# Designing a minibinder for a phage antirepressor domain

The target is a phage antirepressor N-terminal domain-containing protein from Bacillaceae.

Target sequence: MTKQTIVDVPEQKVVAVEKQLVNFNGAEIMAVKANDEKIYVGVKWVCKGIGLSADQMRNERRKIQSDLVLNKGGSNLTLPTNSGIQEVLCIELNYLPLWLAKISITPNMRSNQ

Starting binder: MSLFEKIKSKEYKEKIKKDPLKTQEELEKEIKEEAKKNPDIKDPKWFYAEVLFAYAMTYLDVLLEEEEEKKKKQ

Predicted complex (target, then binder):
């Protein structure tokens, strides 16, 4: 029996290994490649880019975490922020269109110019 | 015509309106084919990300346009 302990069981969470800011129509969105070989986008950056309020952003974060389909693409990733390295809610890039279709559209989304 | 130009077209927006899930499935296949045949694509994962993000932004435009039309019917 090797000296490897139960602590050597894979503890690895999904973490960002490479990041890129993506510009689209003036919005900057954080995209990351994770250690699971998938591409994720930061939920807060998407919400800010489409003009959601803080309350709307909170609702969308809860929806991603509770929806039976969306939660399969949701993950908290460790990302650098202005306040240091923090866990940030992300969604797999291929789930982004589905999430956008489920967003409650409001008048303030048209005024993010 | 590049995939980026195709995705931004009015014709593609109409395709999204009809069947967004099928349109995305087809696009993902096109991305894989383009990454295989185009030697200028150095990082297929980032190419996939760039194209699919462009698709998501076009899809958002479609959703916003459809919501604007709903308000007019009020």
């Amino acid at each position: 029996m090797t000296k490897q302990t139960i602590v050597d069981v894979p503890e690895q969470k999904v973490v960002a290994v490479e990041k890129q800011l993506v510009n689209f129509n003036g919005a900057e969105i954080m995209a990351v490649k994770a250690n699971d070989e998938k591409i994720y986008v930061g939920v807060k950056w998407v919400c800010k880019g489409i003009g959601l309020s803080a309350d709307q952003m909170r609702n969308e974060r809860r929806k991603i975490q509770s929806d039976l389909v969306l939660n399969k693409g949701g993950s908290n990733l460790t990302l650098p922020t202005n306040s240091g390295i923090q866990e940030v809610l992300c969604i797999e890039l291929n789930y982004l269109p589905l999430w956008l279709a489920k967003i409650s559209i409001t008048p303030n989304m048209r005024s993010n110019q | 015509m590049s995939l980026f130009e195709k995705i931004k077209s009015k014709e593609y927006k109409e395709k999204i309106k009809k069947d967004p899930l099928k349109t995305q499935e087809e696009l993902e296949k096109e991305i894989k084919e383009e990454a295989k045949k185009n030697p200028d694509i150095k990082d297929p994962k980032w190419f996939y990300a760039e194209v699919l993000f462009a698709y998501a932004m076009t899809y958002l435009d479609v959703l916003l346009e459809e919501e604007e039309e709903k308000k007019k019917k009020q």

All structures and binding effects described here are computed predictions, not measurements.

## Trial 1: E67L

Binder E67, in helix 4, rests against target I105. Is E67L predicted to improve on the starting design?

Result: No, it is a step backward. The variant cannot be placed reliably on the target, so contacts offer no explanation.

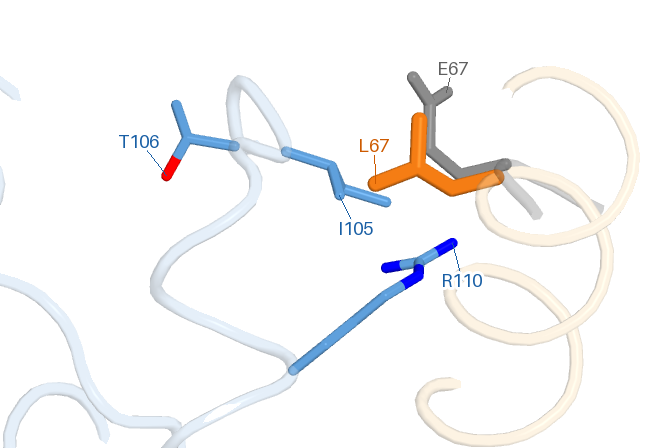
E67L overlaid on the earlier pose near target I105, T106 and R110, with the old side chain gray, the new orange and target residues blue. Throughout, dashed lines are the polar contacts of just the one model drawn; the text follows the consensus of the predictions, so the two can differ.

## Trial 2: E28D

Binder E28, in helix 3, grazes target N94. Does E28D compromise predicted binding?

Result: Yes, it does. The shorter side chain keeps its charge, yet no dependable binding arrangement emerges, and the cause is unclear.

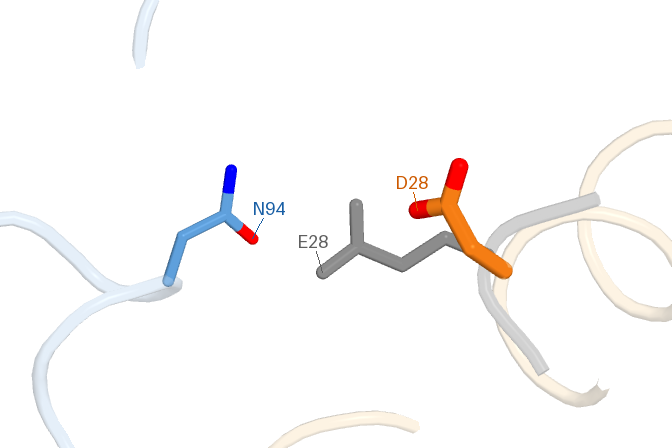
E28D beside target N94.

## Trial 3: Y55F/A56S

In binder helix 4, Y55 contacts target P97 and A56 contacts target L96. Does Y55F/A56S hurt or help modelled binding?

Result: It helps, and both substitutions are kept. F55 and S56 preserve those contacts, and S56 adds target F24. Binder Q24 and L64 gain target P97 and S111, respectively. Serine may fill its space better, but neither substitution is tested alone.

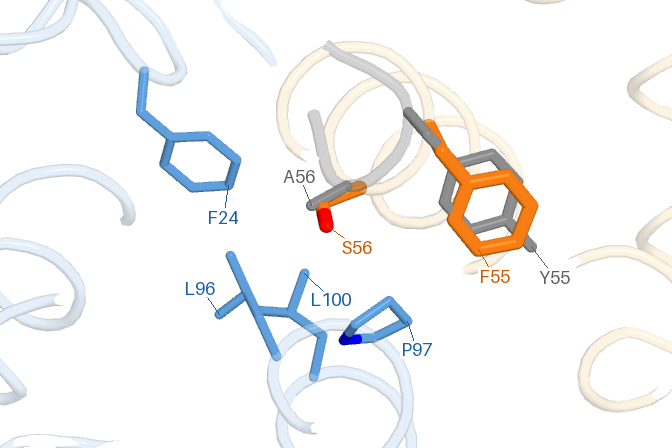
Y55F/A56S with target F24, L96, P97 and L100.

## Trial 4: M57D

Binder M57, in helix 4, lies against target F24. How does M57D change predicted affinity?

Result: It probably raises it greatly, and D57 is carried forward. Aspartate still meets target F24 and adds a hydrogen bond to the target's N25 backbone. Anchoring this loop may outweigh two losses: binder L52's contact with target N94 and binder D61's hydrogen bond to target S111.

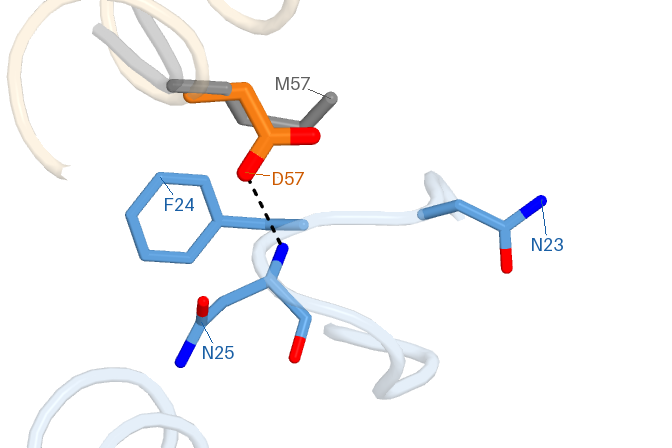
M57D with target N23, F24 and N25.

## Trial 5: L63H

Binder L63, in helix 4, sits against target L100 and A101. Would you regret ordering L63H?

Result: Probably; predicted binding gets far worse, so L63 stays. Histidine retains only target A101, suggesting that a polar ring suits this nonpolar helical surface poorly.

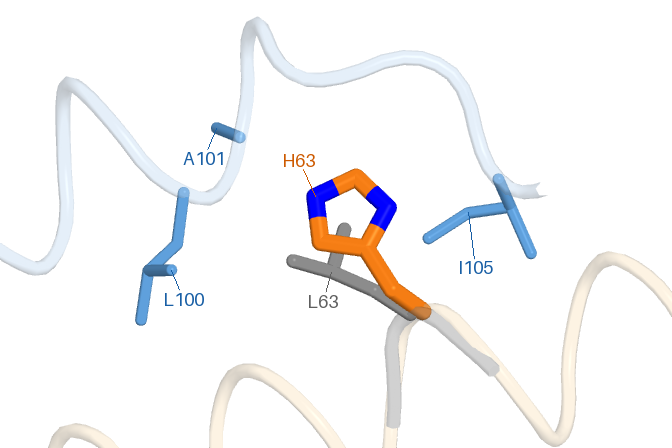
L63H with target L100, A101 and I105.

## Trial 6: W46N/D61E

In binder helix 4, W46 covers target strand residues E18, K19, Q20, A31, V32 and I39, hydrogen-bonding to E18. Binder D61 brushes target N112. Is W46N/D61E predicted to improve on the best design so far?

Result: No, it is a step backward. N46 only skims target Q20, E61 has no lasting partner, and binder F53 loses target F24. Removing the broad indole ring is the likely cost, though the substitutions are not separated.

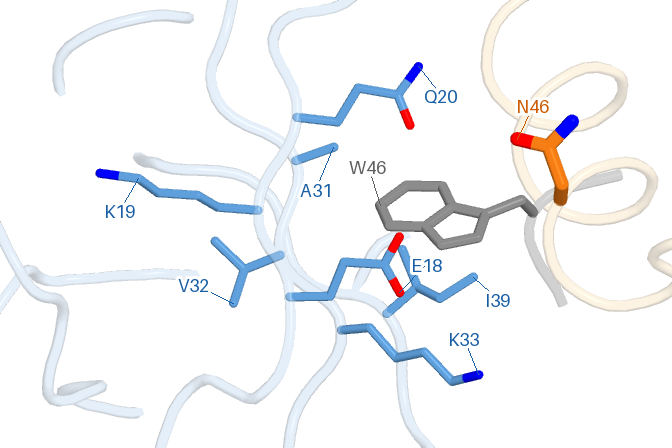
W46N with target E18, K19, Q20, A31, V32, K33 and I39.

## Trial 7: Y59R/D61R

In binder helix 4, Y59 leans on target P97 and A101, while D61 lightly touches target N112. Does Y59R/D61R compromise predicted binding?

Result: Yes, severely. R59 keeps only target P97, and R61 meets target Q113. Binder L63 shifts from target L100 to I105, which binder L64 loses. The two long, charged side chains may disturb the nonpolar fit.

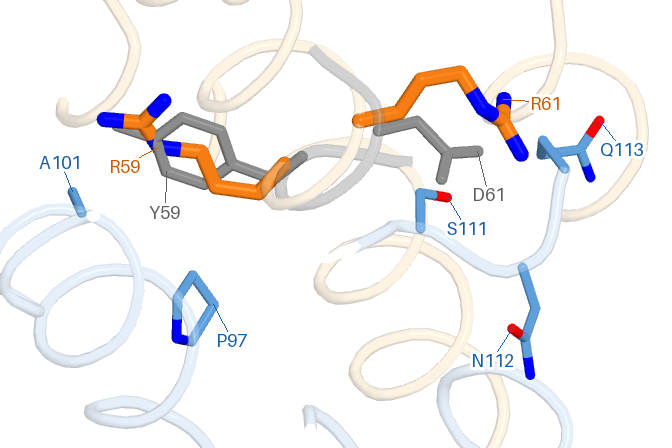
Y59R/D61R with target P97, A101, S111, N112 and Q113.

## Trial 8: E65D

Binder E65, in helix 4, makes no consistent target contact. Does E65D hurt or help computed binding?

Result: It helps, and D65 is kept. Both D65 and binder E68 form salt bridges with target R110. Binder L64 gains target P107 and binder L52 regains target N94, while binder E67 leaves target I105. The shorter acid may position its charge better for the loop's arginine.

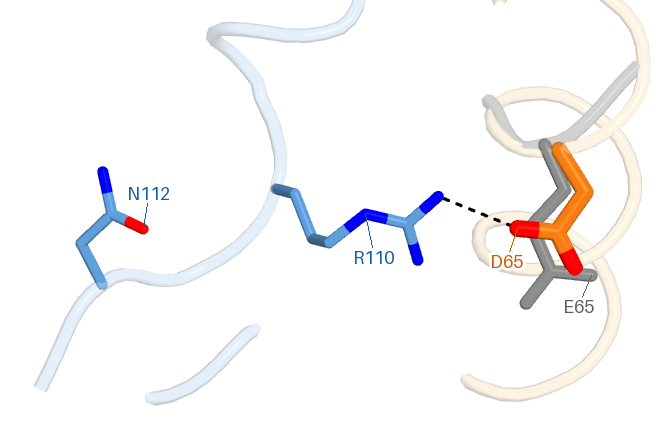
E65D with target R110 and N112.

## Trial 9: E28P/D43S

Binder E28, in helix 3, just reaches target N94, and binder loop residue D43 lies near the similarly charged target E18. How does E28P/D43S change predicted affinity?

Result: It probably lowers it. Neither new residue holds a target contact, and binder K45 loses its packing against target K33, although hydrogen bonds appear elsewhere. Proline may distort the helix enough to outweigh any relief from charge repulsion.

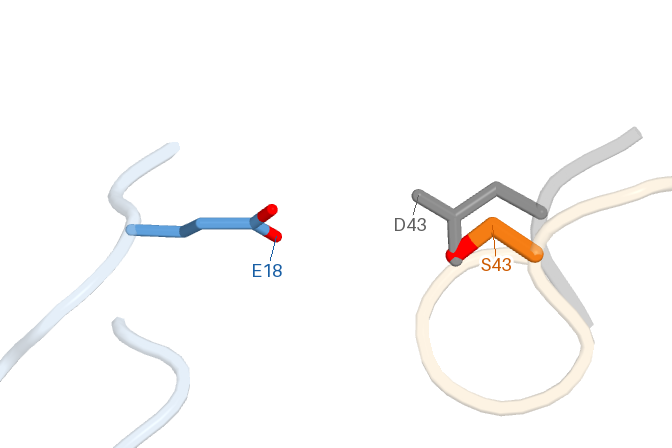
D43S beside target E18.

## Trial 10: E50L/L52A

In binder helix 4, E50 grazes target Q20, and L52 nestles against target L93 and N94. Would you regret ordering E50L/L52A?

Result: Probably; modelled binding gets much worse. The variant's position on the target is uncertain. Losing leucine's bulk at position 52 could be responsible, but E50L may contribute.

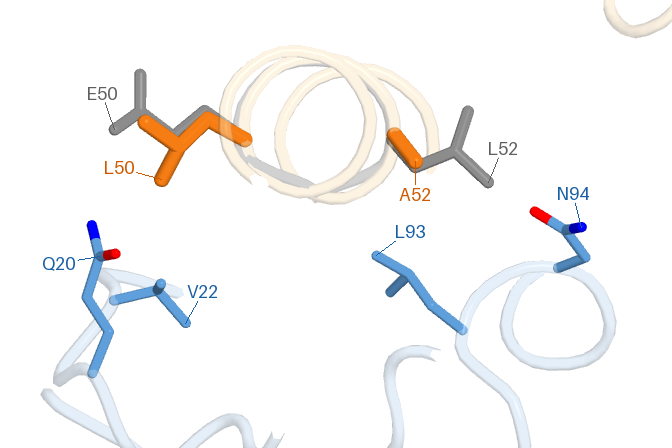
E50L/L52A with target Q20, V22, L93 and N94.

## Trial 11: L52G

Here binder L52, which contacts target L93 and N94, changes alone. Is L52G predicted to improve on the best design so far?

Result: No, it is a large step backward. Glycine scarcely reaches target L93. Binder W46 and A49 both lose target I39, and W46's hydrogen bond moves from target E18 to Q20. Glycine probably leaves a gap and may loosen helix 4.

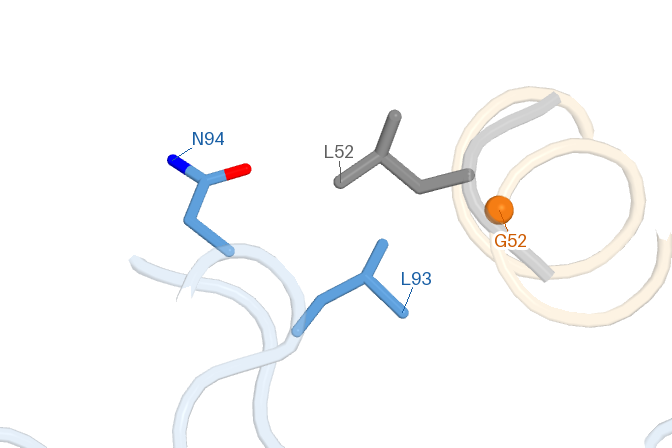
L52G with target L93 and N94.

## Trial 12: Y48V/L60V

In binder helix 4, Y48 brushes target N94 and L60 contacts target N25. Does Y48V/L60V compromise predicted binding?

Result: Yes, greatly. V48 has no stable partner, V60 meets target L100 instead, and binder L64 loses target P107. Valine is short and less favorable in helices, so either substitution could impair the fit.

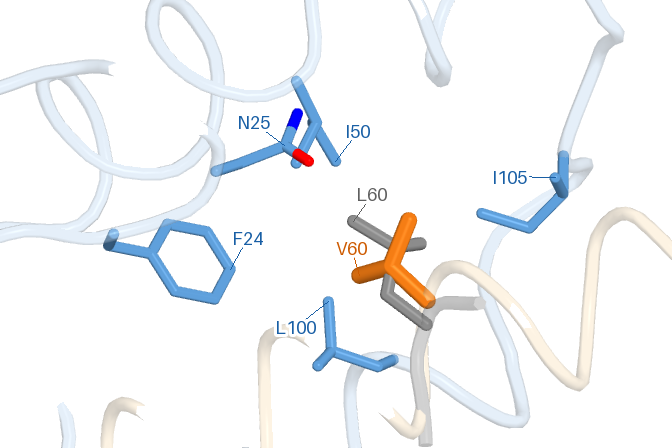
L60V with target F24, N25, I50, L100 and I105.

## Trial 13: Y48D

Binder Y48 has only marginal contact with target N94. Does Y48D hurt or help modelled binding?

Result: It hurts. D48 makes no sustained contact, and binder L52 loses target N94, although binder E28 gains a hydrogen bond to it. Tyrosine's bulk may support neighboring contacts in a way that smaller residues cannot.

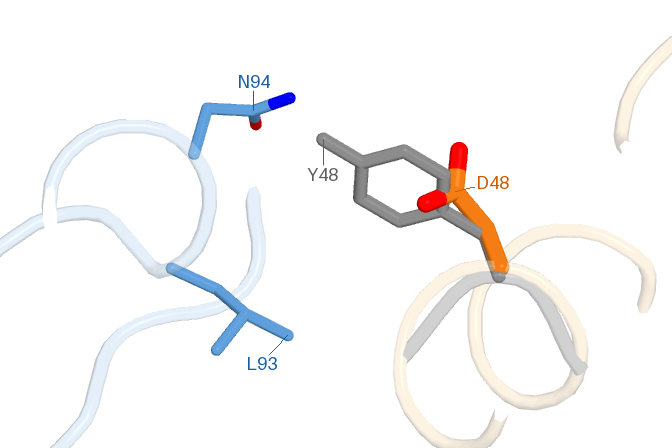
Y48D with target L93 and N94.

## Trial 14: K45L/F53I

In binder helix 4, K45 contacts target K33 and I39 and hydrogen-bonds to the target's E37 backbone. Binder F53 sits among target V22, F24, I29, A31, V41, L93 and L96. How does K45L/F53I change predicted affinity?

Result: It probably raises it, and both substitutions are kept. L45 lies against target K33, E37 and I39 without the hydrogen bond. I53 retains only target V22, F24 and L93, while binder L60 gains target F24. The pair may seat the helix more comfortably, but the contacts do not clearly explain the gain.

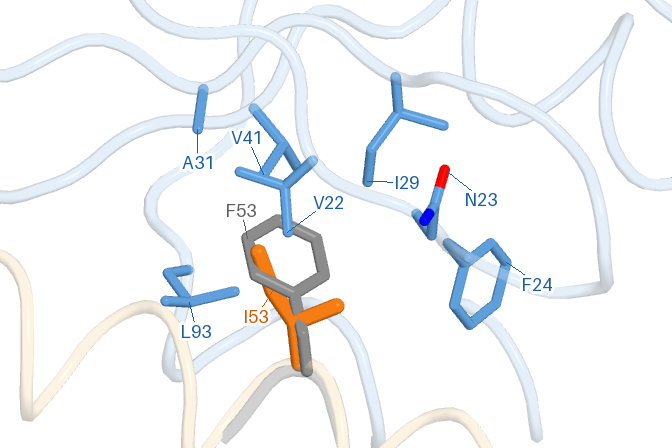
F53I with target V22, N23, F24, I29, A31, V41 and L93.

## Trial 15: L52E/E68N

In binder helix 4, L52 touches target L93 and N94, while E68 touches target P107 and forms a salt bridge with target R110. Would you regret ordering L52E/E68N?

Result: Probably; binding is expected to weaken. E52 keeps only target L93, and N68 loses the salt bridge and hardly reaches target P107. Both adding charge beside a leucine and removing it beside an arginine could be costly.

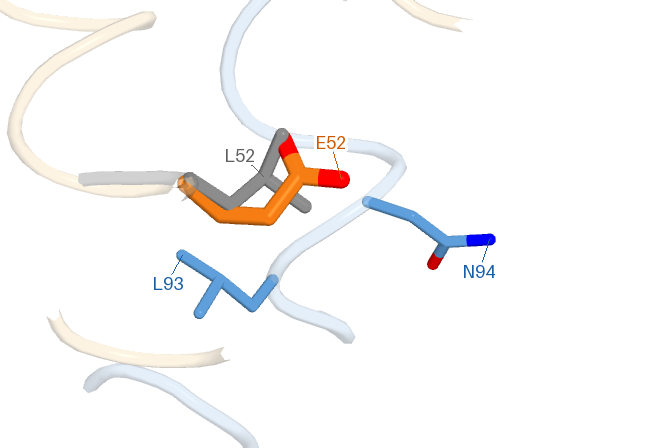
L52E with target L93 and N94.

## Trial 16: L63Y

Binder L63 still rests on target L100 and A101. Is L63Y predicted to improve on the best design so far?

Result: No, it is a step backward. Tyrosine keeps both contacts, adds target I105 and hydrogen-bonds to the backbones of target A101 and I103. However, binder L64 and E68 lose target P107, and binder Q24 loses target P97. As with histidine, a ring may fit less well here than leucine.

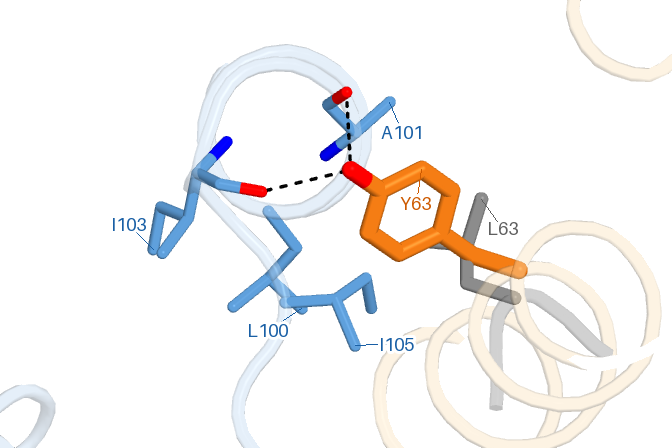
L63Y with target L100, A101, I103 and I105.

## Trial 17: L64M

Binder L64, in helix 4, contacts target I105, P107, M109 and R110. Does L64M compromise predicted binding?

Result: No, it roughly matches the best design so far, which keeps L64. Methionine reaches the same residues, suggesting that this site accepts a similarly sized nonpolar side chain.

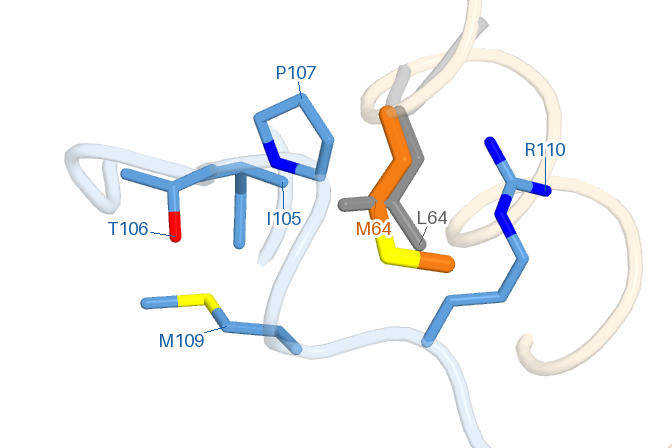
L64M with target I105, T106, P107, M109 and R110.

## The final design

The best design overall comes from trial 14 and carries K45L/F53I/Y55F/A56S/M57D/E65D. It is predicted to bind far better than the starting design, with a confidently modelled interface.

Final binder: MSLFEKIKSKEYKEKIKKDPLKTQEELEKEIKEEAKKNPDIKDPLWFYAEVLIAFSDTYLDVLLDEEEEKKKKQ

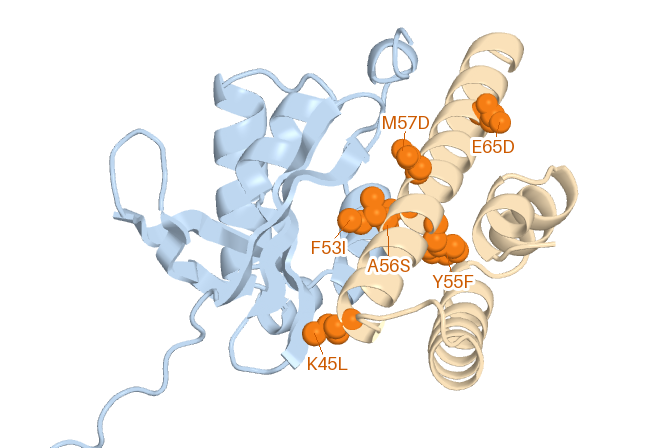
The final complex, with the target pale blue, the binder pale orange and side chains that differ from the start as orange spheres.

## What this target wants

The predictions favor a largely nonpolar face on binder helix 4. Binder W46 spreads across the target's strands, while binder L52, Y59 and L63 follow the target's helical surface from L93 to A101. Binder position 64 accepts leucine or methionine. Binder L45/I53 and F55/S56 are favored as pairs, with their individual contributions unknown.

The predictions also favor well-placed acids: binder D57 at the target's N25 backbone, and binder D65, alongside E68, at target R110.

They argue against glycine at binder position 52, histidine or tyrosine at 63, aspartate at 28 or 48, and leucine at 67. Paired substitutions that replace binder W46, L52, Y59 or L60, or put proline in helix 3, also fare worse. Extra contacts alone do not ensure better predicted binding, so each side chain should be judged by its effect on the whole interface.